Engineer: The target is the transcriptional regulator WhiB from Actinomycetota, possibly a single domain of it: MMWRQQAACRDSDTNIFFPDSDAQAGPALAICAECPVRDACLEFALTTNQPDGIWGGATETQRRRLRRRRRQAA

The starting design is a minibinder of 87 residues: SDHLSVKEAEAIIEKILGGEDELYKEMKKFAKENPGLSQLEVMVIFSRKQVKKVEKKVKHLSLKQRKKIKGVLGMQIIHFGKDIFNQ

Where do they meet?

Analyst: Binder helix 3 lies against the target's E43, F44, T47 and T48, and helix 1 touches its T14 and N15. Helix 4 runs from the target's P51 across F18, W55 and F44 to R10 and V37. Nothing here is measured; every structure and every effect on binding is a model's prediction.

Engineer: So if I introduce V6A into the binder, does predicted binding go down?

Analyst: No, it holds steady. The valine, in helix 1, rests against the target's T14 and N15. Alanine still touches T14 and hydrogen-bonds to N15 through its backbone, which may offset the smaller side chain. The starting design remains the current lead.

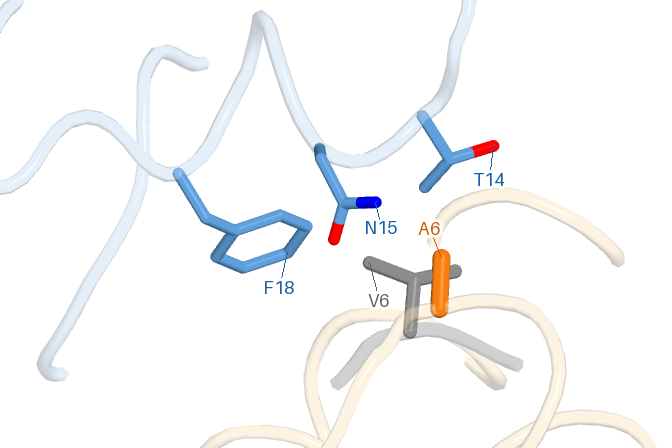
V6A beside target T14, N15 and F18, with the old side chain gray, the new one orange and target residues blue. Dashes in these pictures mark polar contacts in a single prediction; some don't hold up in repeat predictions, and the text doesn't count them.

Engineer: Is this a worse binder after S47F than the current lead is?

Analyst: No, it is predicted to bind about the same. The serine in helix 3 already meets target F44, and phenylalanine extends that contact to T48. Binder E20 also gains a salt bridge to target R10. These additions bring no evident benefit, and the substitution is not kept.

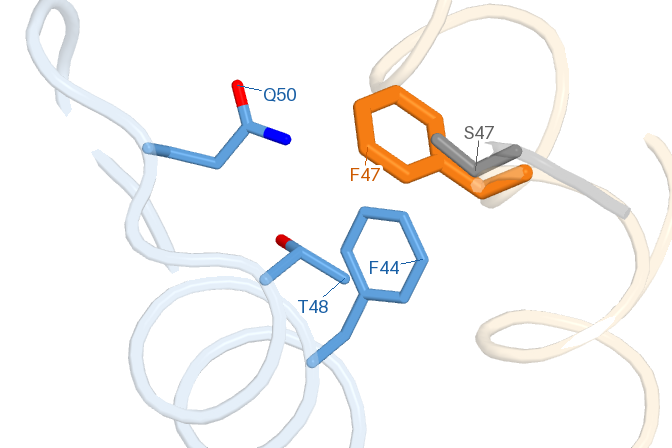
S47F with target F44, T48 and Q50.

Engineer: Predict the direction in which K82Q shifts affinity for the target.

Analyst: Upward; predicted affinity rises sharply. The lysine in helix 4 leans on target V37. Glutamine instead settles against W3, Q6 and A7 and hydrogen-bonds to the target backbone at Q5 and A7. Binder D83 gains a salt bridge to target R10, while binder K70 and H79 reach target P51 and C9, respectively. A neutral amide may suit this spot better than a positive charge near R10. This candidate becomes the current lead.

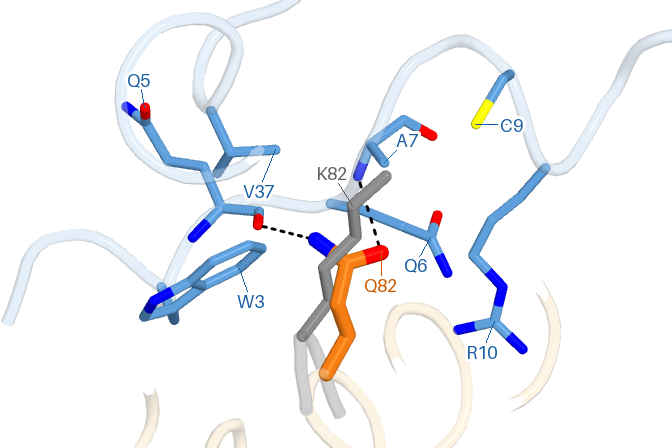
K82Q among target W3, Q5, Q6, A7, R10 and V37.

Engineer: Would K67A+G71S tighten or loosen the grip on the target?

Analyst: Tighten it, in the model. Both positions are in helix 4, and alanine at 67 touches target P51 as the lysine does. Glycine at 71 only grazes target F18, Q50 and W55, whereas serine sits against F18 and D52 and hydrogen-bonds to Q50 and the D52 backbone. Binder V6 gains target F18, and binder M75 loses target F17. The new hydrogen bonds are a plausible explanation, but the substitutions come together, so neither can take the credit. Both join the current lead.

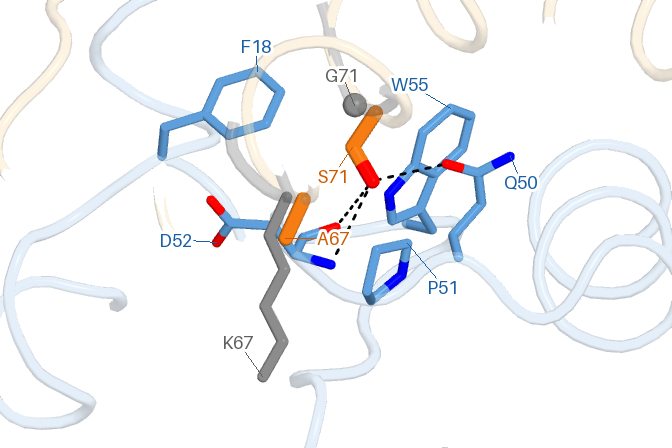
K67A+G71S with target F18, Q50, P51, D52 and W55.

Engineer: True or false: with F80Y, the binder no longer binds the target as well as the current lead.

Analyst: False; it is expected to bind just as well. Neither ring at this helix 4 position keeps a lasting contact with the target, so the added hydroxyl probably has no partner there. Binder M75 regains target F17, but the current lead is unchanged.

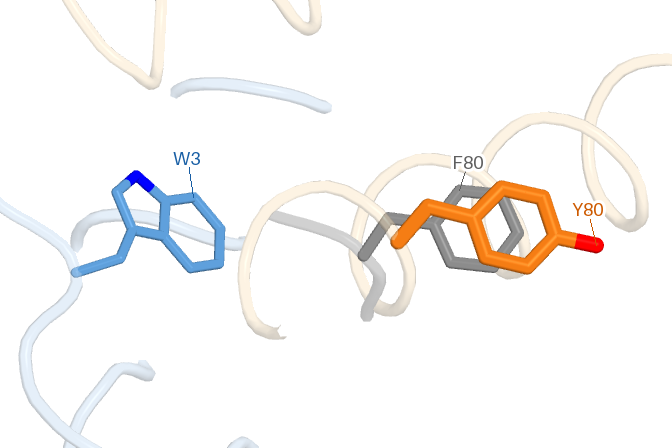
F80Y with target W3.

Engineer: Does I78F compromise recognition of the target?

Analyst: No, predicted recognition improves. The isoleucine in helix 4 contacts target C41, F44 and W55. Phenylalanine gives up W55, keeps C41 and F44, and reaches V37 and A40, so the larger ring seems to fill this hydrophobic patch more fully. The gain comes although binder K70 loses its hydrogen bond to the target's T48 backbone and binder Q82 stops resting on target A7. The current lead is now K67A+G71S+I78F+K82Q.

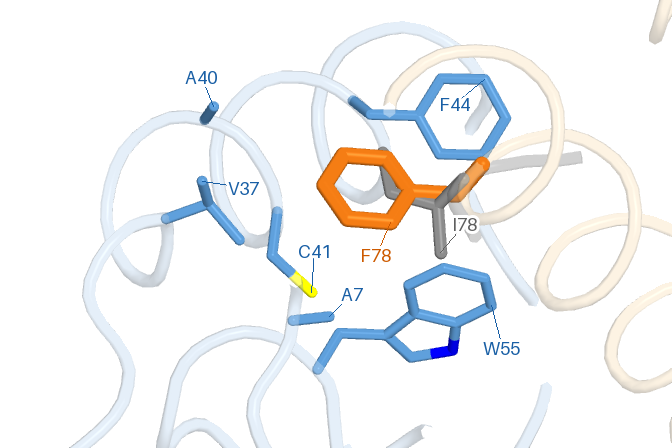
I78F among target V37, A40, C41, F44 and W55.

Engineer: So if I introduce G74W+Q82Y, does binding go down?

Analyst: Yes, predicted binding drops steeply. The glycine in helix 4 just skims target F44, Q50 and W55, while tryptophan presses on these and on T48. Binder S47 loses target F44 and binder K70 loses target P51, suggesting that the bulky ring wedges its neighbours away. By this stage binder Q82 rests on target V37, and tyrosine does the same. The blame cannot be divided from this pair alone, and neither substitution is kept.

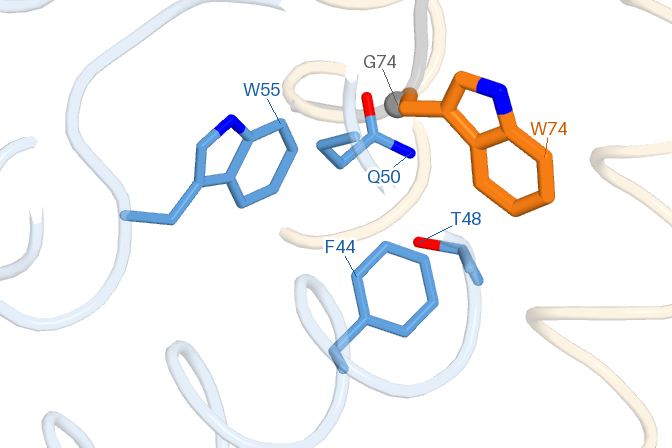
G74W with target F44, T48, Q50 and W55.

Engineer: Is the binder worse than the current lead after A67Y+M75R?

Analyst: Yes, it is predicted to bind far worse, and in a different pose. Binder position 67 leaves target P51, with the tyrosine touching target N49 and hydrogen-bonding to target R71. The methionine in helix 4 lies on target F18 and W55, but arginine merely brushes Q50. Burying a charge against those rings is probably costly, though the tyrosine may contribute too. The current lead stands.

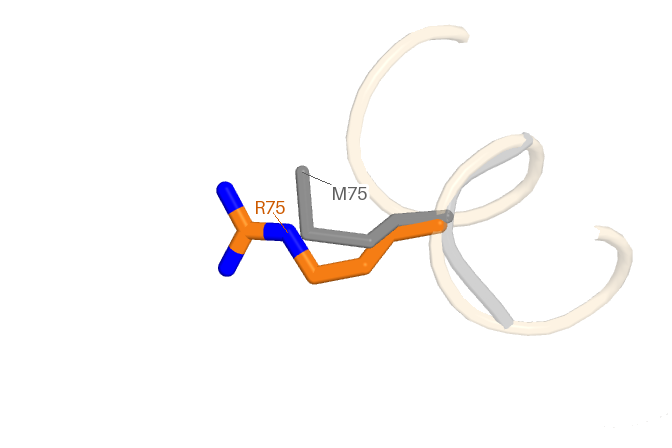
M75R, with the old binder laid onto the new pose and no target residue close enough to draw.

Engineer: Which way does M75Y shift affinity for the target?

Analyst: Neither way; computed affinity is about unchanged. Tyrosine keeps the methionine's contacts with target F18 and W55, adds F17 and hydrogen-bonds to the I54 backbone. This aromatic patch appears to accept a ring without rewarding it, so methionine stays.

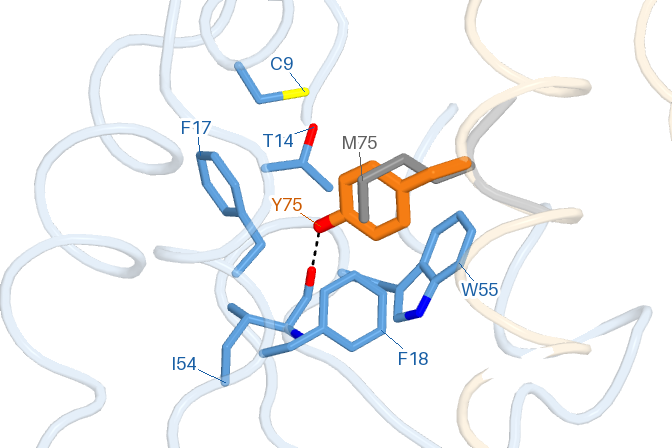
M75Y with target F17, F18, I54 and W55.

Engineer: Would M75F tighten or loosen the grip?

Analyst: Neither, the model suggests. Phenylalanine also holds target F18 and W55, and it spreads to C9, T14 and F17. Methionine, tyrosine and phenylalanine all fare alike, so covering F18 and W55 with a nonpolar surface may be what matters. This candidate is not carried forward.

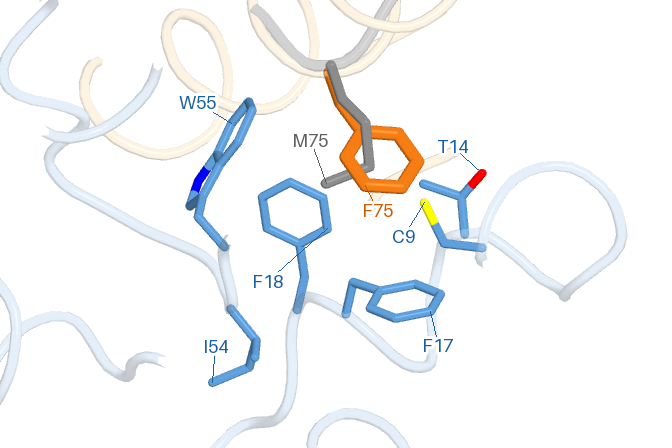
M75F with target C9, T14, F17, F18 and W55.

Engineer: True or false: with V72A, the binder no longer matches the current lead.

Analyst: False; predicted binding is just as good. The valine in helix 4 sits against target F18, which alanine hardly reaches, and binder H79 loses its contact with target R10. Other binder residues surround F18, which may make the valine dispensable. With nothing gained, the current lead keeps V72.

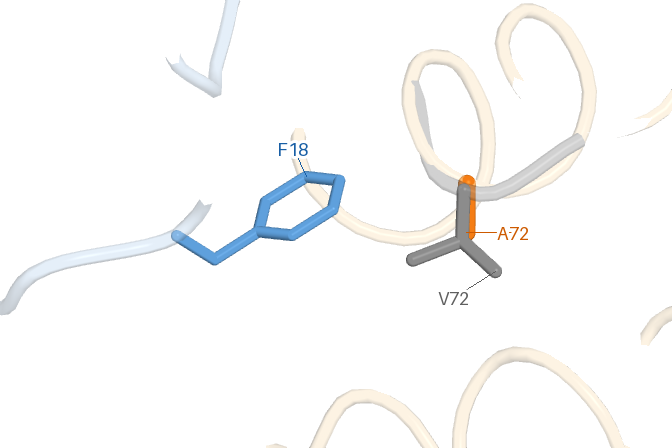
V72A beside target F18.

Engineer: Does V6Q compromise recognition of the target?

Analyst: Yes, modelled recognition suffers. Valine nestles against target T14, N15 and F18, while glutamine makes only glancing contact with them. Since alanine is tolerated here in the starting design, the site seems to prefer a compact side chain to a long, flexible, polar one. Valine stays.

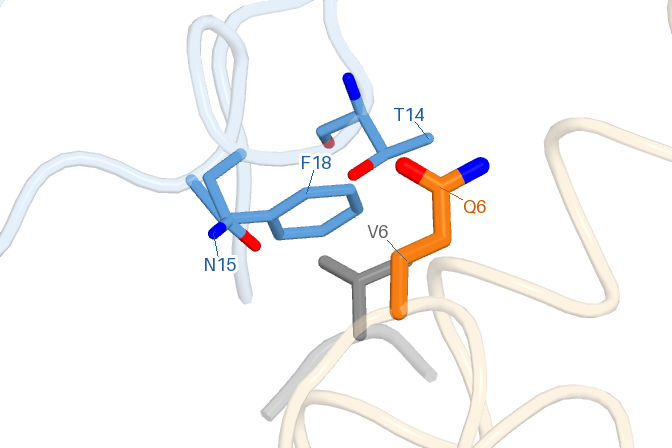
V6Q with target T14, N15 and F18.

Engineer: So if I introduce N86L, does binding go down?

Analyst: No, it is predicted to hold steady. The asparagine, in the loop after helix 4, hydrogen-bonds to the backbone of target Q5. Leucine trades that for contact with Q6, and binder H79 gains a backbone hydrogen bond to target R10. The exchange looks roughly even, and the current lead stays as it is.

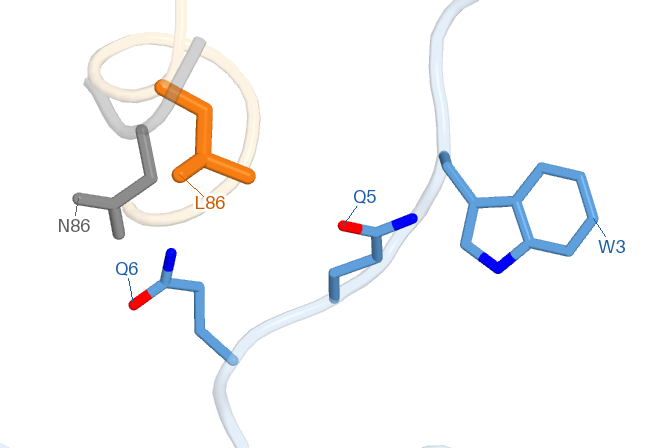
N86L with target W3, Q5 and Q6.

Engineer: Does Q87I make this a worse binder than the current lead?

Analyst: No, modelled binding is about the same. At the binder's C-terminus, glutamine scarcely reaches target R4, and isoleucine only brushes Q5 and Q6. So lightly engaged a position probably contributes little either way. The substitution is set aside.

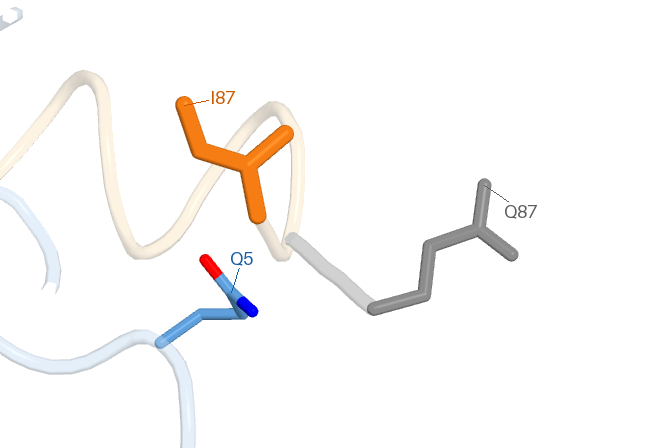
Q87I near target Q5, with the old binder laid onto the new pose.

Engineer: Predict the direction in which G74M shifts affinity.

Analyst: Downward; predicted affinity drops. Where glycine barely meets the target, methionine pushes against its F44, T48, Q50 and W55. Binder helix 3 pays for it: V44 loses target T47, S47 loses target F44, and R48 loses its hydrogen bond to the T47 backbone. This candidate isolates position 74, and it suggests that having no side chain there lets the helices sit close to the target. Glycine stays.

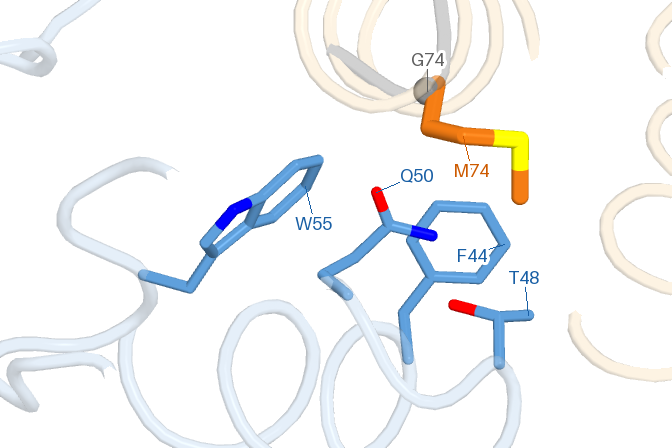
G74M with target F44, T48, Q50 and W55.

Engineer: Would V6T+G74Y tighten or loosen the grip on the target?

Analyst: Loosen it greatly, by prediction. Threonine keeps target T14 and N15 and hydrogen-bonds to N15, but lacks the valine's contact with F18. Tyrosine fills the gap over the glycine, meeting target F44, T48, Q50 and W55. Binder S47 and K70 lose target F44 and P51, respectively, and binder S71 loses its hydrogen bond to the target's D52 backbone. That fits crowding at 74 again, though a share for V6T cannot be excluded. Neither is kept.

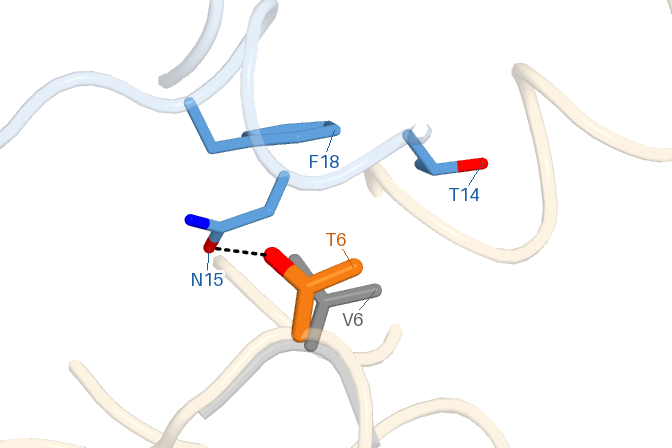
V6T with target T14, N15 and F18.

Engineer: Which design comes out best overall?

Analyst: The one carrying K67A+G71S+I78F+K82Q. It is predicted to bind far better than the start, with a confidently modelled interface: SDHLSVKEAEAIIEKILGGEDELYKEMKKFAKENPGLSQLEVMVIFSRKQVKKVEKKVKHLSLKQRAKIKSVLGMQIFHFGQDIFNQ

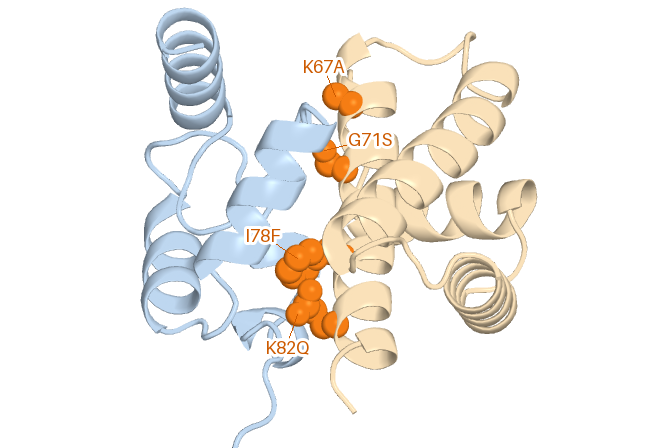
The whole final complex, with the target pale blue, the binder pale orange and side chains that differ from the start as orange spheres.

Engineer: What does this target want from a binder?

Analyst: The predictions favor a closely seated helix 4, backed by helix 3 against target F44, T47 and T48. At binder position 78 they favor phenylalanine, covering target V37, A40, C41 and F44. At 75, methionine or an aromatic ring serves against target F18 and W55. At 82, neutral glutamine does far better than lysine, although its early hydrogen bonds do not persist, so the final contacts do not fully explain why. Serine at 71, hydrogen-bonding to target Q50 and D52, is favored together with alanine at 67. Position 74 does best as glycine, and position 6 with something compact, such as valine.

They argue against bulk at binder position 74, glutamine at 6 and probably arginine at 75, which appears only in a pair. The substitutions tried at 47, 72, 80, 86 and 87 make little difference. Extra contacts alone do not raise predicted affinity, and a side chain that gains them by displacing its neighbours can lower it.